# Ranked substitutions in a minibinder against a DUF4258 protein

The target was a bacterial DUF4258 domain-containing protein.

Target sequence: MKFEISTPLGFTVRTSEEYWQRLIVKHPDIEDLEKLIELALAAPDEVRRSSRDAEVLLFYRARREERWVVAVAQRLNGDGFLITAYQTDAIKEGETVWLK

Starting minibinder: MVLSEEDLRLLRDFHEALKNEAPAEVVQRAADRDAREMGMTENEGQQVLKAMRGHVRFLRDHGDPFTFEEFEALFWGQLSLIRAEQ

Predicted structure:
């Protein structure tokens, strides 16, 4: 296991070391941002729900002015699994389901 | 952690079915075959299928190719975490 983080939405998000290693190959910029990605899950600024899948949630946390880290997780019966993580300059996807 | 060539072929078929948006019954058959051949319980198979489907769908919708290597890592990682809860 890489991390296991309780979210403010009442479920826990997990990922494995093996999957995390694959994510940093695809998104090399998140390798140094593991702690901030964990914070996005534990203490997000905003959480949005995907319009395409109600069980997919995007956890946003500001890194700096107009720059965000995003942790995307799928909820499964009170548990969650990390889909991906990246940086973005805007929050545009989905509908807000939680605000700090 | 050592996978046979058959296990890898089965996982490749599952990945391709999900990536190419194969009909639901095709995806279900691939998932059921993988679960049976890899010694998964019915509950484990159902949870892994739901997780893999959701992941692939999200990534495909965002233009992310989601390679087989990522799929394999996700599959075993998900299964390992599900088993640890039991």
């Amino acid at each position: 296991m890489k991390f296991e983080i309780s979210t403010p939405l009442g479920f826990t998000v997990r990922t494995s070391e093996e999957y995390w290693q694959r994510l940093i190959v695809k998104h090399p910029d998140i390798e140094d941002l593991e702690k901030l990605i964990e914070l996005a899950l534990a203490a997000p600024d905003e959480v949005r729900r995907s319009s395409r899948d109600a069980e997919v949630l995007l956890f946003y946390r500001a890194r700096r002015e107009e720059r965000w880290v995003v942790a995307v997780a799928q909820r499964l019966n009170g548990d969650g699994f990390l889909i991906t993580a990246y940086q973005t300059d805007a929050i545009k996807e989905g509908e807000t389901v939680w605000l700090k | 952690m050592v996978l046979s060539e058959e296990d890898l072929r089965l996982l490749r078929d599952f990945h391709e079915a999900l990536k190419n948006e194969a009909p639901a019954e095709v995806v279900q058959r691939a998932a059921d075959r993988d679960a049976r051949e890899m010694g998964m319980t019915e509950n484990e198979g159902q949870q892994v299928l739901k997780a893999m489907r959701g992941h692939v769908r999200f990534l495909r919708d965002h233009g992310d190719p989601f390679t087989f290597e990522e799929f394999e890592a996700l599959f075993w990682g998900q299964l390992s975490l599900i088993r640890a809860e039991q």

Every structure and verdict here reflects how a prediction model saw the interface, not anything measured at the bench.

## A51N

A51N tied with its parent, the starting design, by the score and was not kept. In binder helix 3, alanine had rested against target L76, whereas asparagine lay against target F81. Binder Q47 picked up the L76 contact, which may have compensated, and binder R57 lost its hydrogen bond to the backbone of target R52.

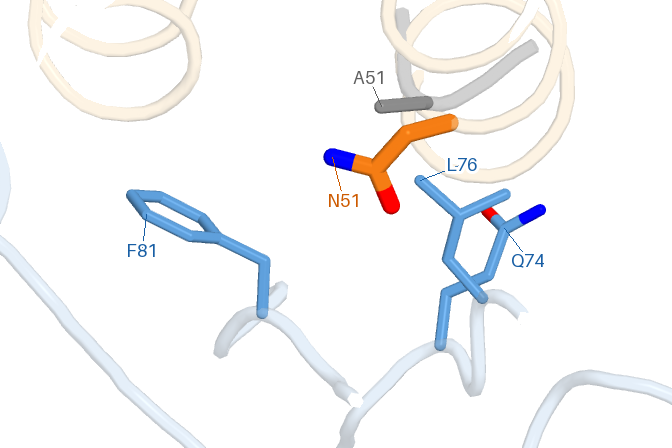
A51N near target Q74, L76 and F81, with the old side chain in gray, the new one in orange and target residues in blue. Only one of the repeated predictions is pictured each time, with dashes for its possible hydrogen bonds; the text goes by what most predictions agree on, which may be fewer bonds.

## F58E

F58E was far inferior by the score. The parent's phenylalanine reached from helix 3 into a hydrophobic patch formed by target V56, L58, V72 and I83, and with glutamate the binder could not be placed reliably. Burying a carboxylate among aliphatic side chains strips away its water without offering a polar partner, which probably explains the loss.

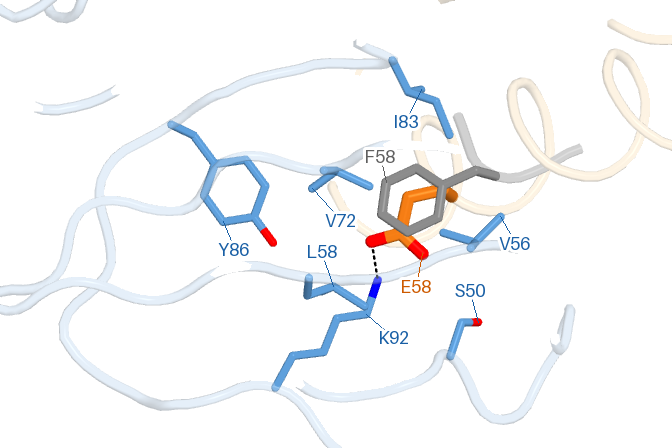
F58E among target residues including V56, L58, V72 and I83.

## R57W and L74P

The candidate with R57W and L74P scored about level with the parent, which stayed. Tryptophan lay against target R52, replacing arginine's hydrogen bond to that residue's backbone, and binder E21 gained a salt bridge to R52. Proline, usually disruptive in a helix, preserved leucine's contact from helix 4 to target Y19, although neighboring binder A73 lost touch with target E18 and Y19.

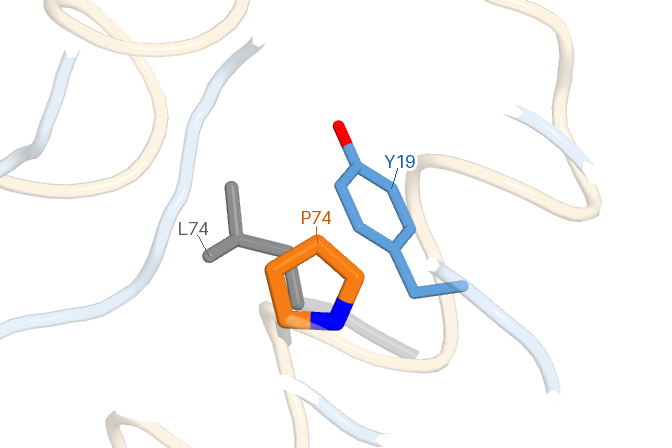
L74P beside target Y19, with the old binder superimposed on the new pose.

## R57E and E70K

Together, R57E and E70K were far inferior by the score, and the predicted binding mode was uncertain. Binder R57 had bonded to the backbone of target R52, while E70 in helix 4 had lain against target R22 and K26, forming a salt bridge with the latter. A lysine facing those two positive residues would plausibly be repelled, but neither charge reversal was tested alone.

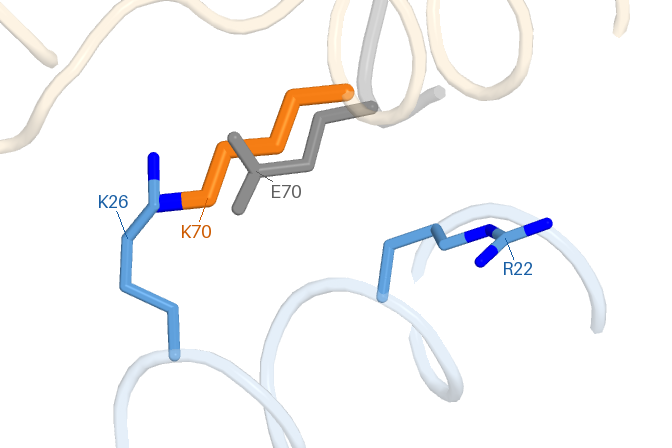
E70K near target R22 and K26, with the candidate overlaid on the parent's pose.

## E70R and I82E

Pairing E70R with I82E also proved far inferior by the score. No dependable complex emerged, so only the old contacts offered clues. Binder I82 had no consistent target partner, whereas E70 had been paired with target K26. That made a positive charge at position 70 the likelier culprit, without clearing I82E.

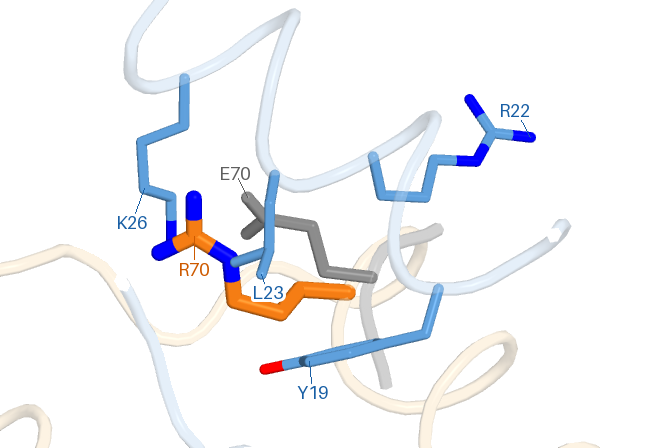
E70R near target Y19, R22, L23 and K26, with the candidate overlaid on the parent's pose.

## D64N and F66R

By the score, D64N with F66R was far inferior to the parent. Both positions lay in the binder loop between helices 3 and 4, where D64 had formed a salt bridge with target K26 and F66 had leaned on target Y19. The candidate found no convincing placement, perhaps because it removed a negative charge and added a positive one near the target's lysine.

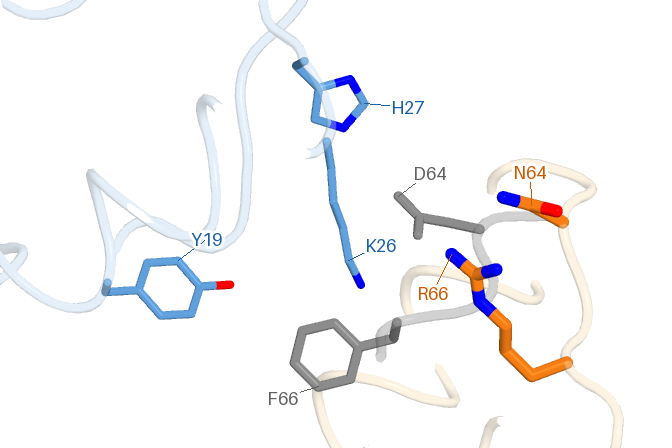
D64N and F66R with target Y19, K26 and H27.

## A51M and E85Q

A51M plus E85Q left the score essentially unchanged, and neither was carried forward. Methionine at 51 contacted target F81 instead of L76, as asparagine had. Near the end of helix 4, glutamine gave up the salt bridge from binder E85 to target R14, but also removed a negative charge close to target D79. Those effects may have roughly cancelled.

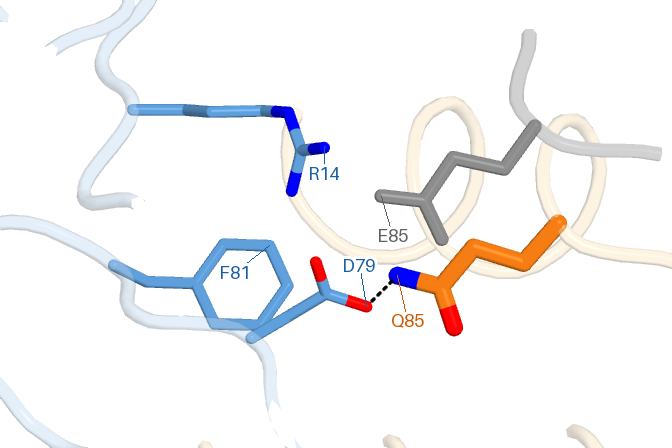
E85Q alongside target R14, D79 and F81.

## E70I and L74I

The E70I and L74I candidate came out far inferior by the score, with no trustworthy docking arrangement. Isoleucine at 70 could not reproduce the salt bridge to target K26, and a β-branched residue at 74 may have fitted less well against target Y19. Every candidate lacking binder E70 had fared badly, though each carried a second substitution.

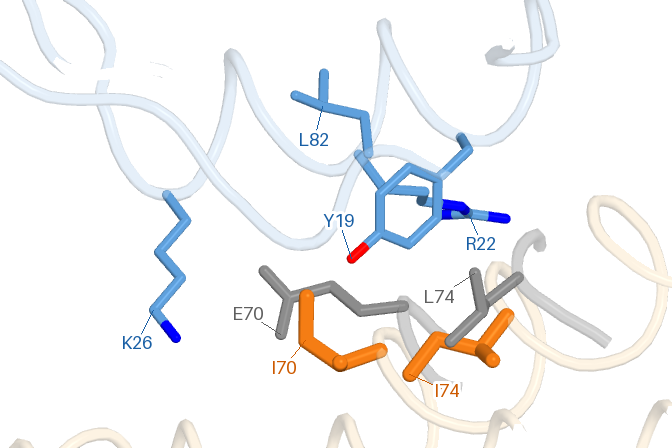
E70I and L74I with target Y19, R22, K26 and L82.

## H55Y and L81Q

H55Y with L81Q was on a par with the parent by the score and did not replace it. In helix 3, histidine had hydrogen-bonded to target Q74 and the backbone of L82 while touching target F81 and I83. Tyrosine kept only the I83 contact. Glutamine at binder position 81 still met target R14 and F81, but not M1. The histidine's hydrogen bonds thus seemed dispensable, although new ones, including one from the binder A51 backbone to target Q74, may have covered for them.

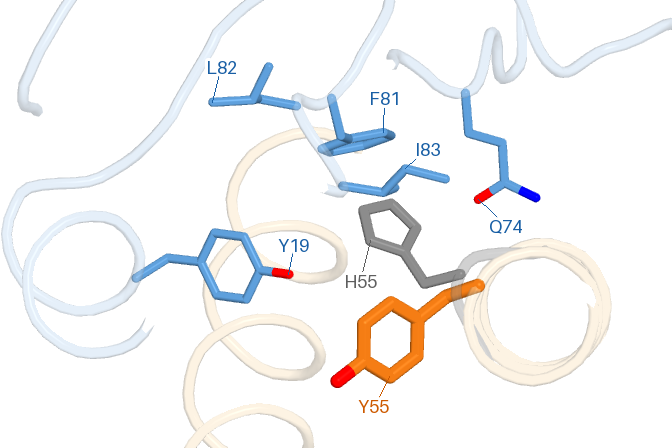
H55Y surrounded by target Y19, Q74, F81, L82 and I83.

## E69D

E69D made no real difference to the score, so the parent stood. Glutamate in helix 4 had rested against target R22, which the shorter aspartate only grazed. That packing apparently contributed little, at least while the negative charge remained.

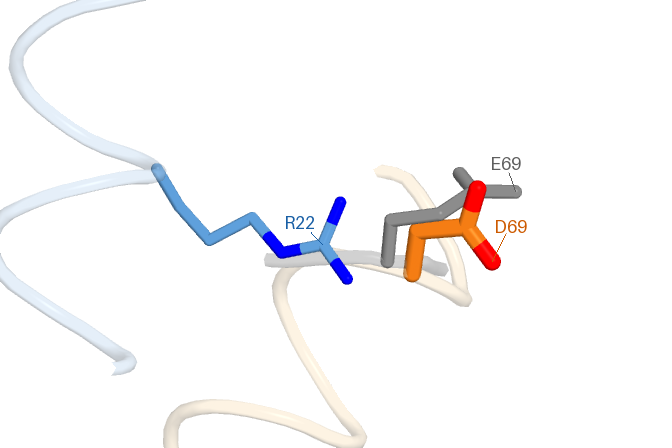
E69D next to target R22.

## D61E

The score did not separate D61E from the parent, and aspartate was retained. Either acid at this helix 3 position lay against target R52 and formed a salt bridge with it. Arginine's long, flexible side chain probably accommodated the extra methylene.

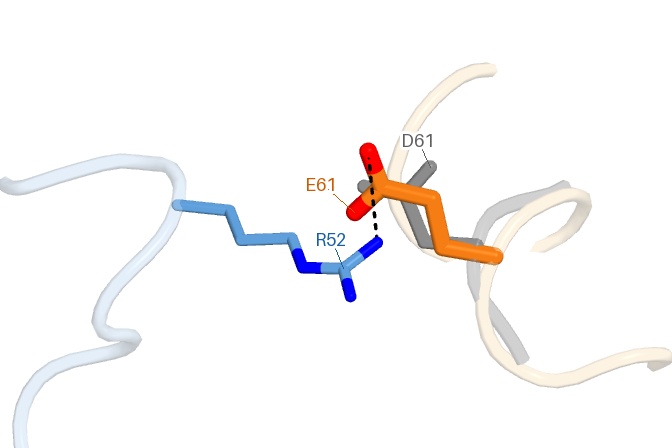
D61E next to target R52.

## H55A and Q78V

H55A combined with Q78V was far superior by the score and became the parent. Alanine at 55 kept the contact with target I83 while shedding histidine's hydrogen bonds and its contact with target F81. In helix 4, valine took over glutamine's place against F81, a sensible match of a nonpolar side chain to an aromatic ring.

Binder D64 also gained hydrogen bonds with target K26 and H27, although binder F58 lost contact with target I83 and binder E70 with target R22. Smaller, less polar residues may have let the helices settle with less cost in displaced water, but the credit could not be divided between the substitutions.

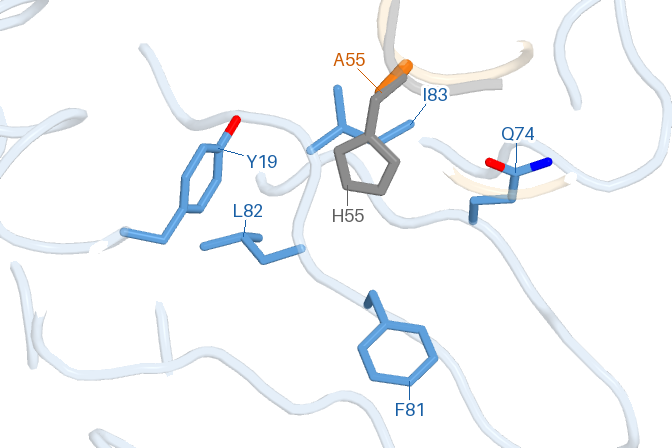
H55A amid target Y19, Q74, F81, L82 and I83.

## L59I and V78L

Against the new parent, L59I with V78L was far inferior by the score. Leucine 59 in helix 3 had nestled against target I83 and T84, while isoleucine only skimmed target Y19, K26 and I83. Leucine at 78 still reached target F81, but in the binder loop D64 lost its salt bridge to target K26 and F66 left target Y19. Altered branching at 59 or extra bulk at 78 could each have disturbed a close fit.

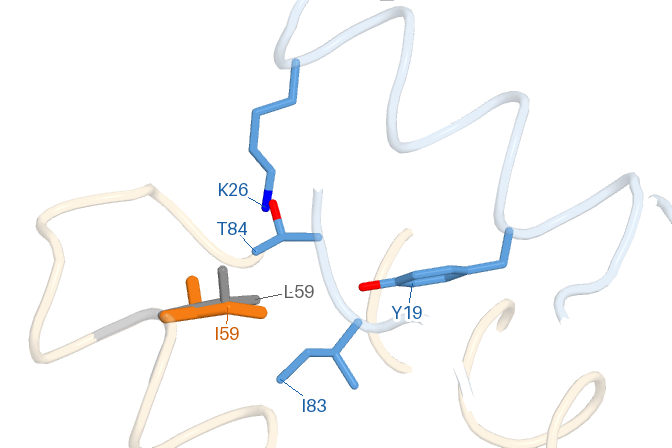
L59I with target Y19, K26, I83 and T84.

## E42A and E72K

E42A and E72K together matched the parent by the score and were set aside. Neither binder position, in helix 3 and helix 4 respectively, made a lasting target contact before or after, which probably explains why the charge changes were tolerated.

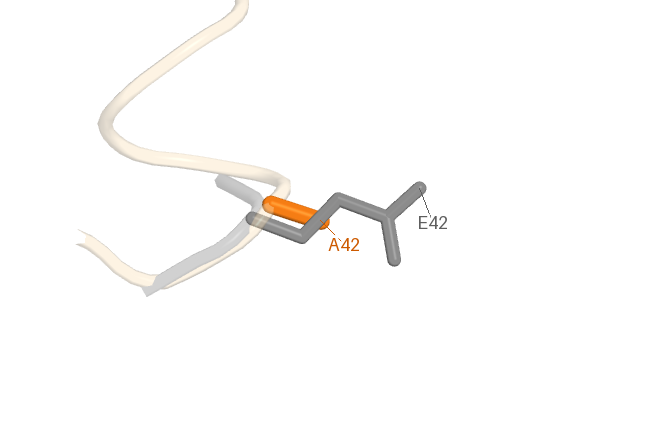
E42A, with no target residue near enough to be drawn.

## E69A and L74V

Combining E69A with L74V gave a candidate far inferior by the score, whose position on the target was unresolved. Binder E69 had only brushed target R22 in this parent, whereas L74 had sat against target Y19. Both candidates with a β-branched residue at 74 did poorly, while the one with proline held level, hinting at a problem of shape rather than helix propensity alone. Losing the charge at 69 may also have mattered.

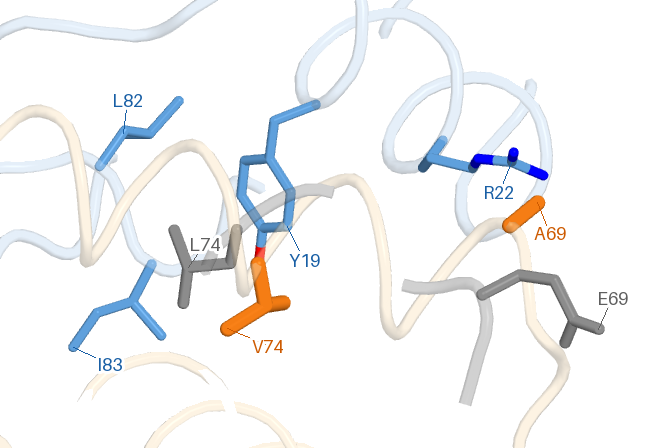
L74V and E69A near target Y19, R22, L82 and I83, with the candidate overlaid on the parent's pose.

## W76K

W76K was superior by the score and was carried forward. The tryptophan in helix 4 had made no stable contact with the target, but lysine formed a salt bridge with target E18. Binder F58 also regained target I83. This single substitution could take the credit, most likely because it gave a nearby target acid a complementary charge.

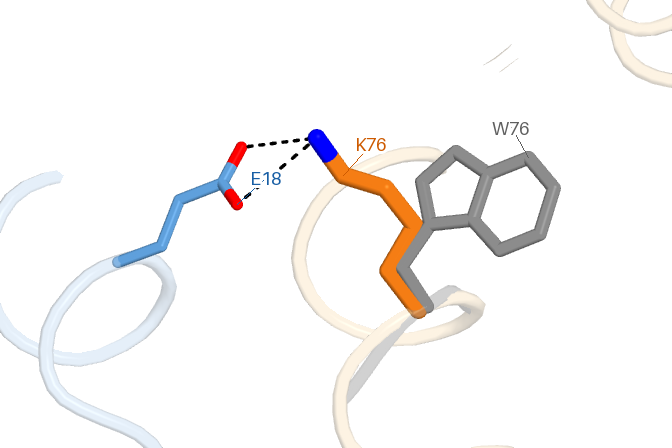
W76K beside target E18.

## A73H

On its own, A73H was far inferior by the score. Alanine in helix 4 had fitted against target E18 and Y19, and histidine retained only E18. The salt bridge from binder K76 to target E18 disappeared, as did the contact of binder F58 with target I83, and a new bridge from binder E69 to target R22 did not make up for them. The ring was probably too large for this close approach between helices.

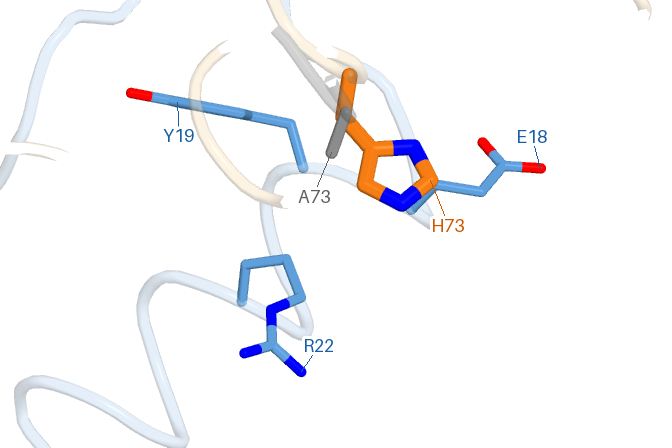
A73H with target E18, Y19 and R22.

## A55T and K76Y

With A55T and K76Y, the candidate ranked far inferior to the parent by the score. Threonine touched target I83 as alanine had, but tyrosine lost the salt bridge to target E18 and found no steady partner. Binder R57 and I82 also lost their packing against target R52 and F81, respectively. The result agreed with the earlier preference for lysine over an aromatic residue at 76, though threonine may have added its own cost.

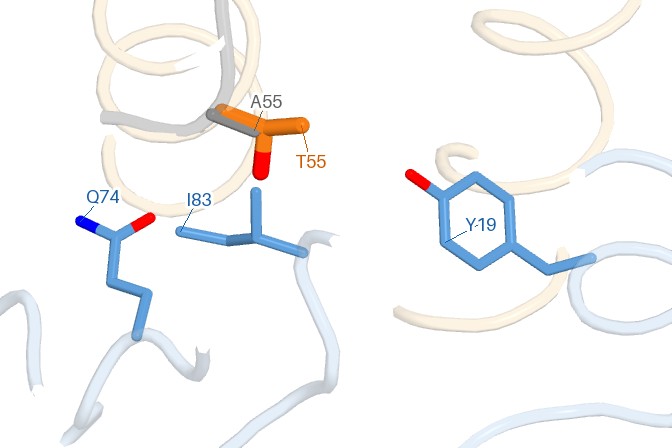
A55T near target Y19, Q74 and I83.

## F66M and G77F

F66M together with G77F was superior by the score, and both were kept. Glycine 77 in helix 4 had scarcely reached target S16 and F81, whereas phenylalanine spread across target M1, R14, T15 and S16. Methionine in the binder loop only grazed target Y19 and K26, giving up the earlier packing against Y19.

In helix 3, binder A51 moved from target L76 to F81, and the backbones of binder K50 and A55 hydrogen-bonded to target Q74. The added surface at 77, along with replacing a glycine inside a helix, seemed the likelier source of the gain, but no candidate isolated it.

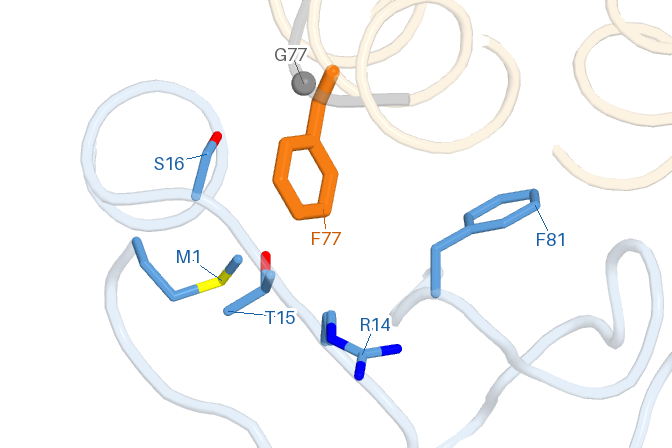
G77F with target M1, R14, T15, S16 and F81.

## H55A, F66M, W76K, G77F and Q78V together

The best design overall carried H55A, F66M, W76K, G77F and Q78V. It was far superior to the starting design by the score, and its interface was predicted with confidence.

Final minibinder: MVLSEEDLRLLRDFHEALKNEAPAEVVQRAADRDAREMGMTENEGQQVLKAMRGAVRFLRDHGDPMTFEEFEALFKFVLSLIRAEQ

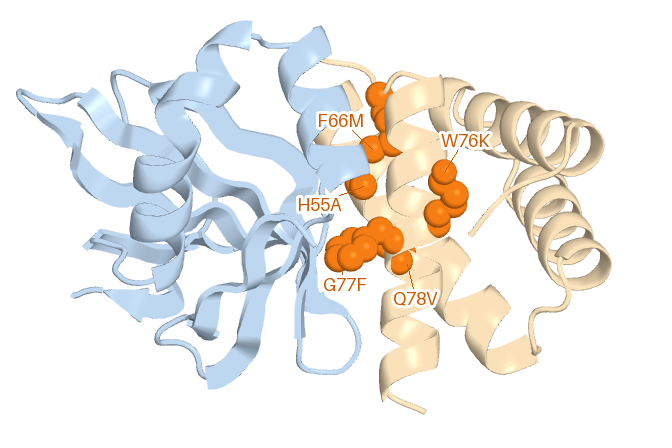
The whole final complex, with the target in pale blue, the binder in pale orange and side chains that differ from the start as orange spheres.

## What this target wants from a binder

The predictions favored a closely fitted nonpolar center on binder helices 3 and 4. F58 covered target V56, L58, V72, I83 and T84, with binder L59 beside it on I83 and T84. Binder L74 met target Y19 and F81, and binder V78 also met F81. Small side chains suited position 73, against target E18 and Y19, and apparently 55, against target I83, while 77 had room for an aromatic ring over target M1 and R14 to S16. The evidence for 55, 59, 74, 77 and 78 came only from paired substitutions.

Around that center, the predictions favored complementary charges: acids at binder 64 and 70 for target K26, either acid at 61 for target R52, and lysine at 76 for target E18. Binder positions 42, 51, 72, 81 and 85 tolerated the replacements tried.

For predicted binding, the clearest things to avoid were a charge like glutamate at 58 and bulk like histidine at 73. The paired substitutions also cautioned against removing the acids facing target K26, giving up the lysine at 76, or exchanging the leucines at 59 and 74 for β-branched residues.